The target is a nucleotidyltransferase domain-containing protein from Thermodesulfobacteriota. Its site is a mostly helical surface where nonpolar side chains lie among arginines and glutamates. All structures and binding outcomes here are computed by a model, and none has been measured.

Target sequence: MVSFEEVRRRLSPVWEAFPEVKFAYLFGSQASGQAGPLSDIDLAVYLEPYSHRRFLELYAACLRALKRDKMDLVVLNRAENLILLENIIREGKLLLERDRGARFEFEVETLHLALDFREMRRRILGR

Starting minibinder, 81 residues: PREAYKKYAKLVRENLDDQDARVQFYVAALQMAVGEEFSEKSEEAVASFLKGVFKEDPDISILAALEKAGKFYQELLKANQ

Predicted complex (target, then binder):
Amino acid sequence: MVSFEEVRRRLSPVWEAFPEVKFAYLFGSQASGQAGPLSDIDLAVYLEPYSHRRFLELYAACLRALKRDKMDLVVLNRAENLILLENIIREGKLLLERDRGARFEFEVETLHLALDFREMRRRILGR
Amino acid sequence: PREAYKKYAKLVRENLDDQDARVQFYVAALQMAVGEEFSEKSEEAVASFLKGVFKEDPDISILAALEKAGKFYQELLKANQ
């Protein structure tokens, strides 16, 4: 089991090699995290510009830095699962933030798309 | 509250270091979420709470901060009953 601080430390050189990562979160799938101490590492990144080649290179670099042979890597600005995006933003831990404006806009957009203000009111107020 | 939300979102967008605009954005977002305008006293209390939240965790996400502020607001309402 690797800590958030160790993940952050190991990924620092990766971020230097991949300036297109504008911000990133560490998140955990609820099912995988409950299944065992060797649960997959879950990363979410905002890639701008996006290139499939660079994504594959980033994936490989993260695996090497984390000393893992598999992980989940979600590209935030290409993902279509709004429930997943909401969970990442709400419960994820920020690993990197190069572009505060991009993060603000992404989180605002996700708030609008993933949550009805009525749903959010119900959750906050318990009504 | 929708107009205030849009206004402060624009101000934050224009200056990400404008902490007053940031606080007001979250106050407006919370008012929209609960579907009511806060009294002046409640608005000031929520704003002060959010300043503390941001001081403790400057990188906090919008959703996480709104959940904390919402719980605080519920406690504030109970205290005023």
């Amino acid at each position: 089991m690797v800590s958030f601080e160790e993940v952050r430390r190991r990924l620092s050189p990766v971020w230097e090699a991949f300036p297109e990562v504008k911000f990133a979160y560490l998140f955990g799938s609820q099912a995988s995290g409950q299944a065992g101490p060797l649960s997959d590492i879950d990363l979410a990144v905002y890639l701008e510009p996006y290139s499939h080649r660079r994504f594959l290179e980033l994936y490989a670099a993260c695996l090497r830095a984390l000393k893992r042979d598999k992980m989940d890597l979600v590209v935030l600005n290409r993902a279509e699962n709004l429930i997943l995006l909401e969970n990442i933003i709400r419960e994820g831990k920020l690993l990197l933030e190069r572009d505060r404006g991009a993060r603000f806009e992404f989180e605002v957009e996700t708030l609008h798309l993933a949550l009805d203000f009525r749903e959010m009111r119900r959750r906050i107020l318990g009504r | 509250p929708r107009e205030a939300y849009k206004k402060y979102a624009k101000l934050v967008r224009e200056n990400l270091d404008d902490q007053d605009a940031r606080v007001q954005f979250y106050v407006a977002a919370l008012q929209m979420a609960v579907g009511e305008e806060f009294s002046e006293k409640s608005e000031e209390a929520v704003a002060s709470f959010l300043k503390g939240v941001f001081k403790e965790d400057p990188d906090i996400s919008i959703l996480a901060a709104l959940e904390k502020a919402g719980k605080f607001y519920q406690e504030l309402l109970k205290a005023n009953q």

Each mutant is built on the reference, the best design so far, and compared with it. Edits always refer to the binder.

Q: Imagine changing only A9L. How does affinity compare?

A: Predicted affinity is far higher. In helix 1, A9 only grazes target F104, whereas leucine rests against both F104 and V108, and binder L16 now meets F104 too. The larger nonpolar side chain probably fills space over this hydrophobic patch. This mutant becomes the reference.

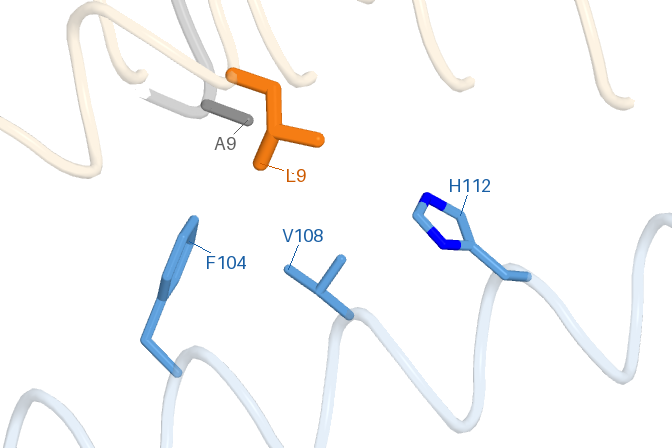
A9L near target F104, V108 and H112, with the old side chain gray, the new one orange and target residues blue. Dashes in these pictures mark polar contacts in a single prediction; the discussion ignores those that don't recur across predictions.

Q: Is S48N likely to make the binder stickier?

A: No, predicted binding is about the same. Neither polar side chain at this helix 3 position keeps contact with the target. The reference stands.

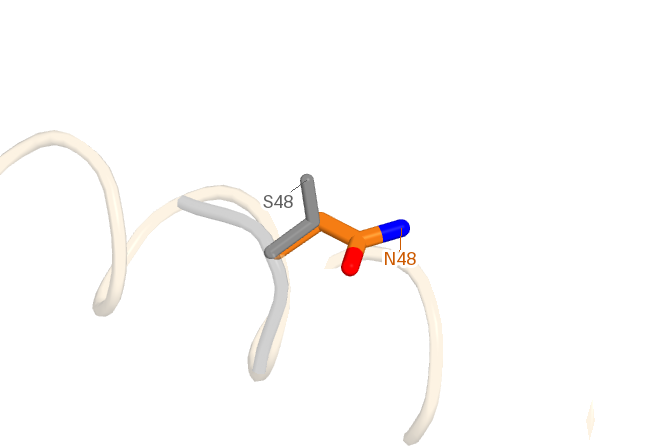
S48N, with no target residue close enough to draw.

Q: Does A29Y+I62F favor or disfavor binding?

A: It strongly disfavors predicted binding, and the model cannot place the binder reliably. In the reference, A29 skims target L111, while I62 in helix 4 sits against F104, E107 and V108. Either new ring might crowd the interface, so we cannot assign blame. Both are dropped.

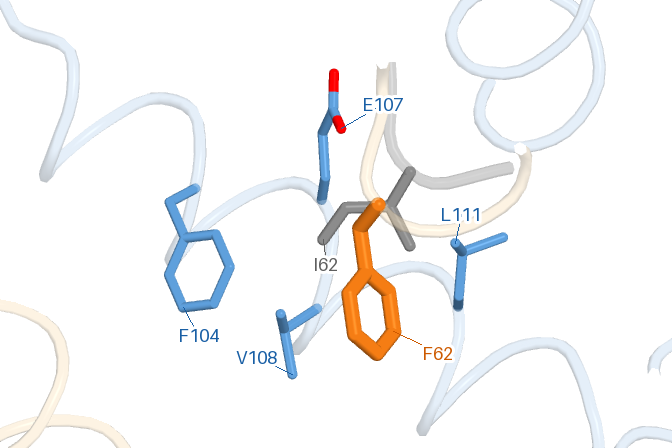
I62F beside target F104, E107, V108 and L111.

Q: What does D20E do to the interaction?

A: It loosens the modelled interaction. Neither acid holds a target contact from this helix 2 position, and elsewhere contacts are gained, including binder M32 with target F117. The contacts do not explain the loss. We keep D20.

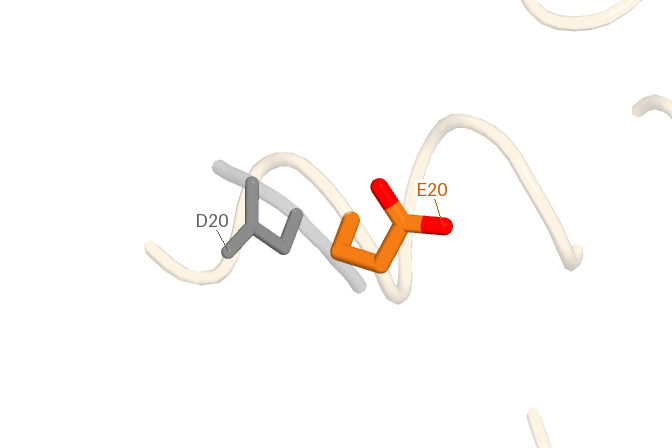
D20E, with no target residue near enough to show.

Q: Suppose we make V12A+A33W+I60Y. Where does affinity land?

A: It is predicted to be roughly unchanged. A33 only brushes target L115, but tryptophan spreads over L111, A114, L115 and R118, and its backbone hydrogen-bonds to R118 and R122. A12 still touches target F104, and Y60 stays as marginal to R103 as I60. Binder I62 loses F104, however, so gains and losses may cancel. The reference stays.

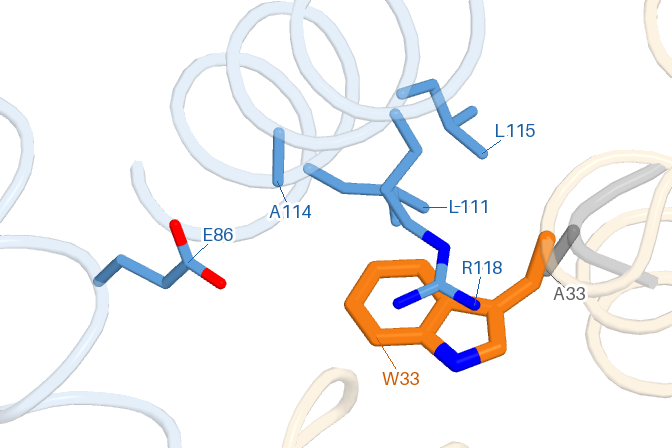
A33W among target E86, L111, A114, L115 and R118.

Q: Should S48N+F54V give a stickier binder?

A: Yes, it is predicted to be stickier, although neither helix 3 position holds on to the target, before or after. Elsewhere, binder Y5 gains target L111 as binder L66 loses it. Since S48N alone was neutral, F54V or the pairing may help indirectly, perhaps through how the helices settle. Both edits carry forward.

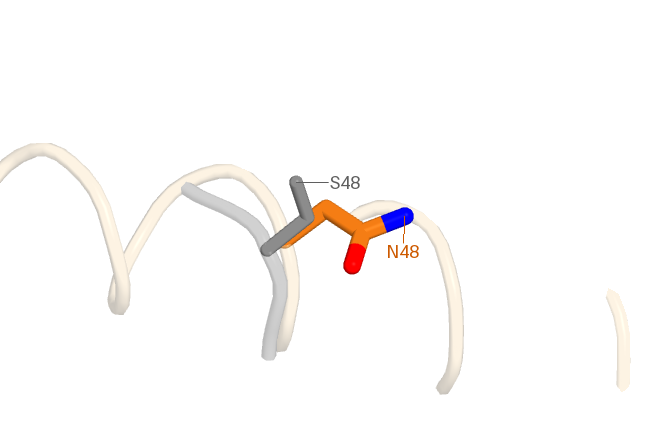
S48N, with no target residue within drawing range.

Q: Is binding favored by L9A+V54F?

A: No, the model strongly disfavors it. Alanine gives up target V108 and hardly reaches F104, while position 54 still has no lasting target contact. Both edits undo changes from earlier gains, and the lost leucine contacts are the most visible explanation. We keep L9 and V54.

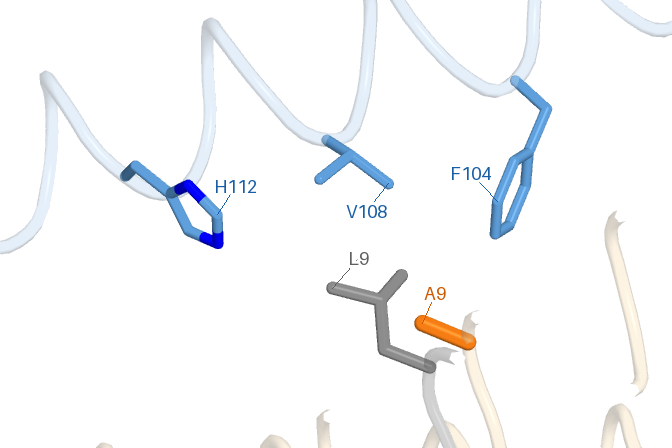
L9A facing target F104, V108 and H112.

Q: How does the interaction respond to Y5F+R13K+S61E?

A: It loosens greatly in the prediction, leaving no dependable placement. In the reference, Y5 hydrogen-bonds to target H112, R13 forms a salt bridge with E105, and S61 hydrogen-bonds to the backbone of I89. Phenylalanine lacks the hydroxyl, lysine changes the charged group's reach, and glutamate replaces a small donor with an acid. Any could matter, and none is kept.

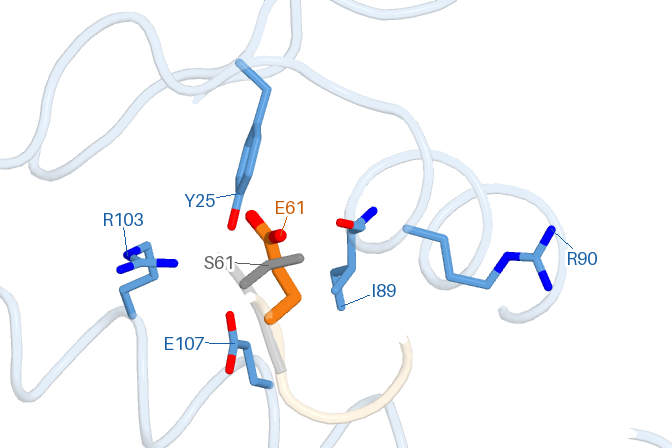
S61E near target Y25, I89, R90, R103 and E107.

Q: Picture L16W+D59Q+S61V. How does its affinity compare?

A: Computed affinity is far lower, and the arrangement of the complex is uncertain. The reference's loops put L16 against target R100 and F104, D59 against L94, and S61 against I89. Tryptophan may be too bulky, and valine cannot make serine's side-chain hydrogen bond. Removing D59's charge near target E97 does not rescue the combination, which we discard.

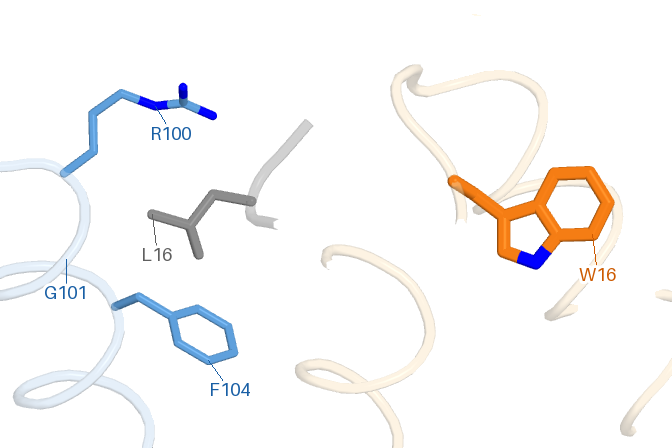
L16W laid onto the earlier design's pose, near target R100, G101 and F104.

Q: Does I62A make the binder stickier?

A: No, it is predicted to be far less sticky. Alanine keeps the backbone hydrogen bond to target E107 but loses isoleucine's packing against F104, E107 and V108. This lone edit suggests that the side chain's nonpolar bulk matters greatly. I62 stays.

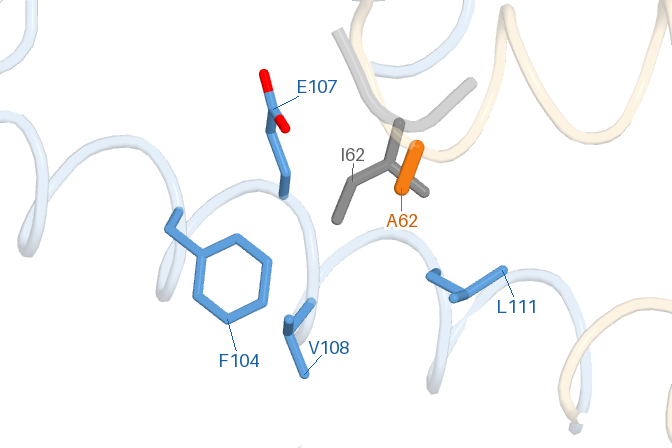
I62A beside target F104, E107, V108 and L111.

Q: Does R13L+I60F+I62M work for or against binding?

A: It works strongly against predicted binding. L13 touches target E105 but cannot form a salt bridge. F60 gains R100, R103 and F104, while M62 keeps F104 and V108 but loses E107. The binder shifts, and its L16 loses F104 and the hydrogen bond to R100. The new contacts apparently cannot repay those losses, so the reference holds.

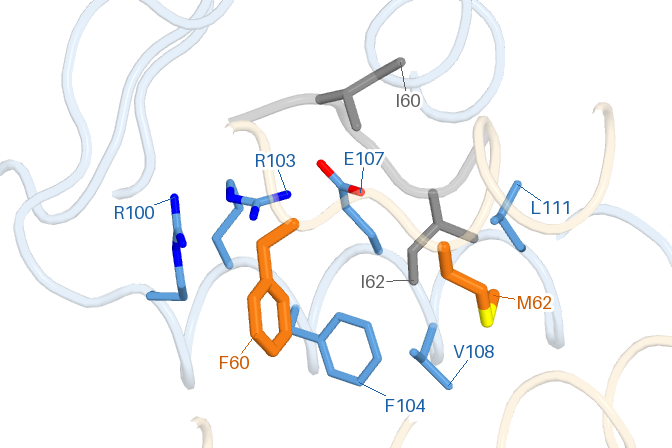
I62M and I60F with target R100, R103, F104, E107, V108 and L111.

Q: What happens to the interaction with R13K+L16T+E67D?

A: The modelled interaction becomes much looser. K13 lies against target F104 and E105 without arginine's salt bridge. T16 still touches R100 but loses F104 and the backbone hydrogen bond. D67 adds a salt bridge to its contact with R90, which seems too little compensation. None carries forward.

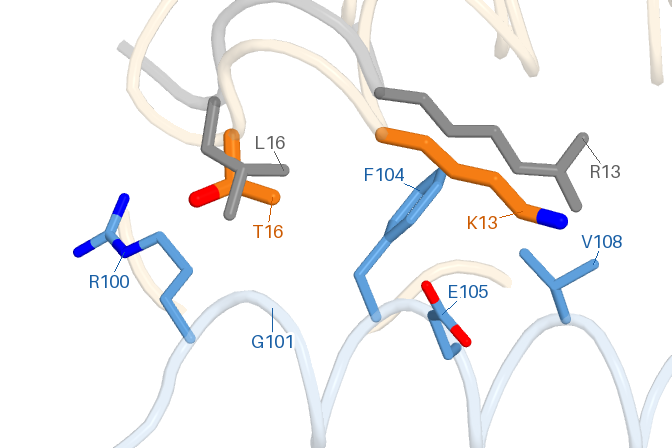
L16T and R13K near target R100, G101, F104, E105 and V108.

Q: Consider Y5L+A29M+D59E. Is affinity higher, lower or comparable?

A: It is predicted to be far lower. L5 loses tyrosine's contacts with target L111 and H112, hydrogen bond included. M29 reaches M120, while E59 keeps its backbone bond to R103, leaves L94 and remains near the like-charged E97. Losing the tyrosine is a plausible cause, though it is not isolated. The reference remains.

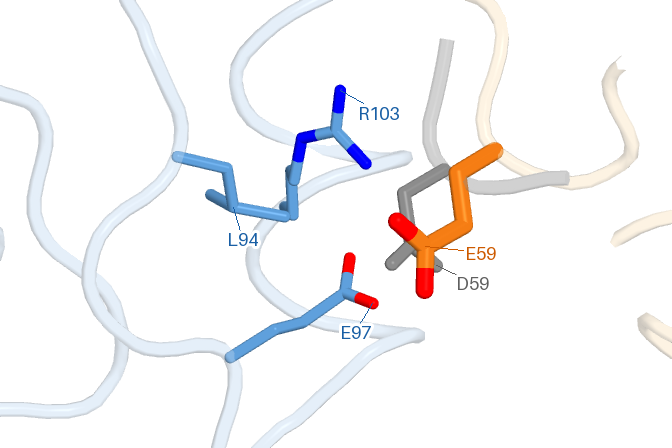
D59E near target L94, E97 and R103.

Q: Would L16W+M32Y+I62H be stickier?

A: No, it is expected to be far less sticky, and the model finds no trustworthy fit. L16 and I62 both touch target F104 in the reference, while M32 just skims L115. Rings at all these positions may crowd the interface, and histidine brings polarity to a nonpolar patch. We drop the set.

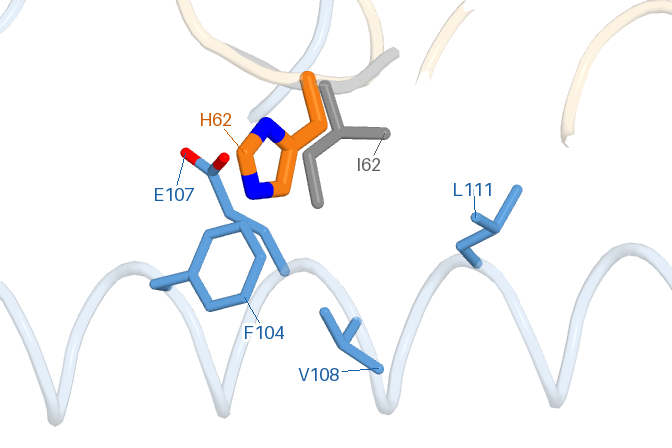
I62H laid onto the earlier design's pose, beside target F104, E107, V108 and L111.

Q: Does P1M+M32L+A33K favor binding?

A: It favors predicted binding. In helix 2, M32 and A33 only graze target L115, whereas L32 and K33 both settle against it. The backbone of K33 also hydrogen-bonds to target R118 and R122, and binder L63 gains L111. Position 1 makes no stable contact either way. Better coverage of L115 may explain the gain, but no single edit can claim it. This is the new reference.

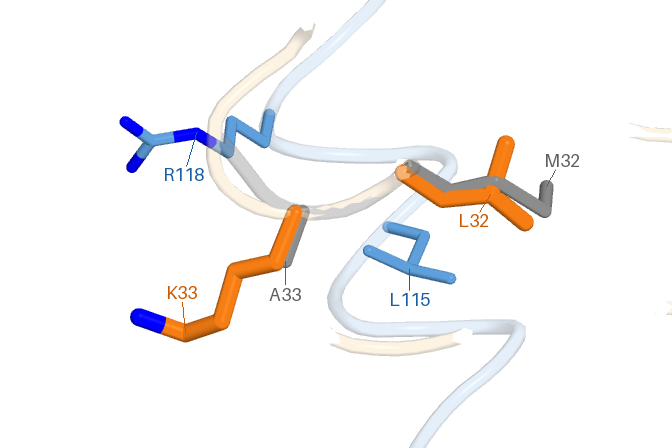
A33K and M32L beside target L115 and R118.

Q: What does D17N do to the interaction?

A: Nothing notable, according to the model. This loop residue trades a salt bridge with target R100 for a hydrogen bond, suggesting that a neutral polar partner suffices. We retain D17.

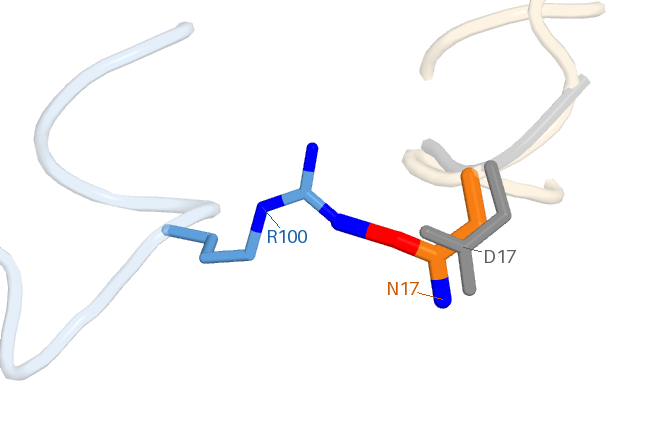
D17N beside target R100.

Q: Imagine changing only I62E. What becomes of affinity?

A: Predicted affinity falls sharply, and the binder's position becomes unreliable. Glutamate puts a negative charge where isoleucine met nonpolar target F104 and V108, next to acidic E107. Burying that charge and repelling E107 are both plausible costs. I62 is kept.

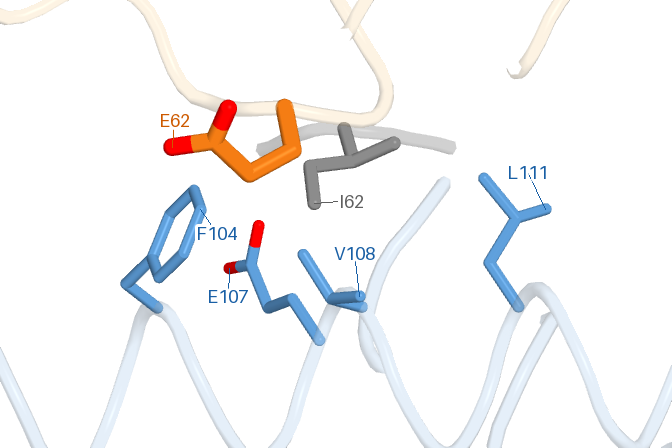
I62E near target F104, E107, V108 and L111.

Q: Is S61Y+A64W+L66M likely to be stickier?

A: No, it is predicted to be far less sticky, with no reliable docking. In the reference, small S61 and A64 lie against target I89 and R90 respectively, while L66 hardly reaches L111. Large rings may not fit in place of those small residues, though the edits are not separated. The reference stands.

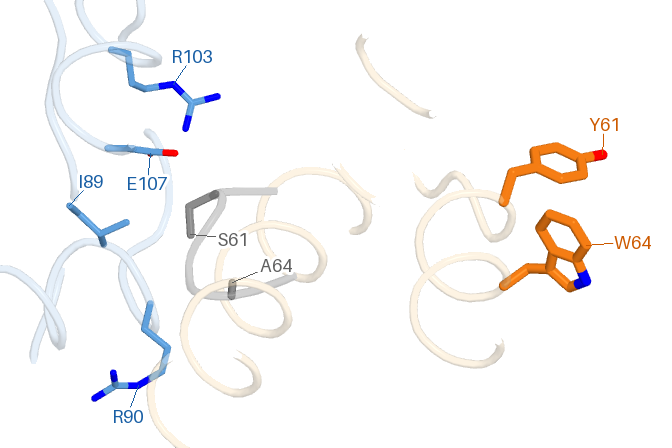
S61Y and A64W laid onto the earlier design's pose, near target I89, R90, R103 and E107.

The best design overall carries P1M+A9L+M32L+A33K+S48N+F54V. It is predicted to bind far better than the start, through a confidently modelled interface.

Final sequence: MREAYKKYLKLVRENLDDQDARVQFYVAALQLKVGEEFSEKSEEAVANFLKGVVKEDPDISILAALEKAGKFYQELLKANQ

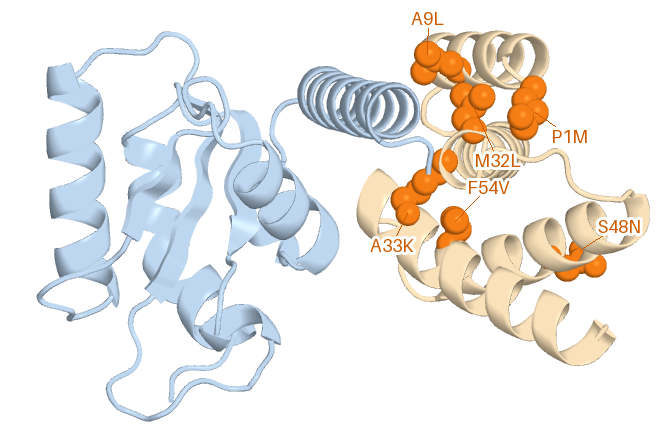
The whole final complex, with the target pale blue, the binder pale orange and side chains that differ from the start as orange spheres.

What, then, does this target want? The predictions most clearly favor aliphatic side chains over target F104 and V108, supplied by binder L9 and I62, with V12, L16 and F25 also covering F104. Binder position 17 accepts aspartate or asparagine opposite target R100.

Evidence from combined edits is less certain. It favors binder Y5 hydrogen-bonding to target H112, R13 pairing with E105, a small donor at 61 for the backbone of I89, and L32 and K33 against L115. Away from the interface, the predictions favor D20 over glutamate and, with N48, valine at 54.

They argue against alanine at binder positions 9 and 62 and an acid at 62, and more tentatively against rings at 16, 61, 62 and 64. They also discourage trading established contacts for new ones, since several mutants reach more target residues yet are predicted to bind less well.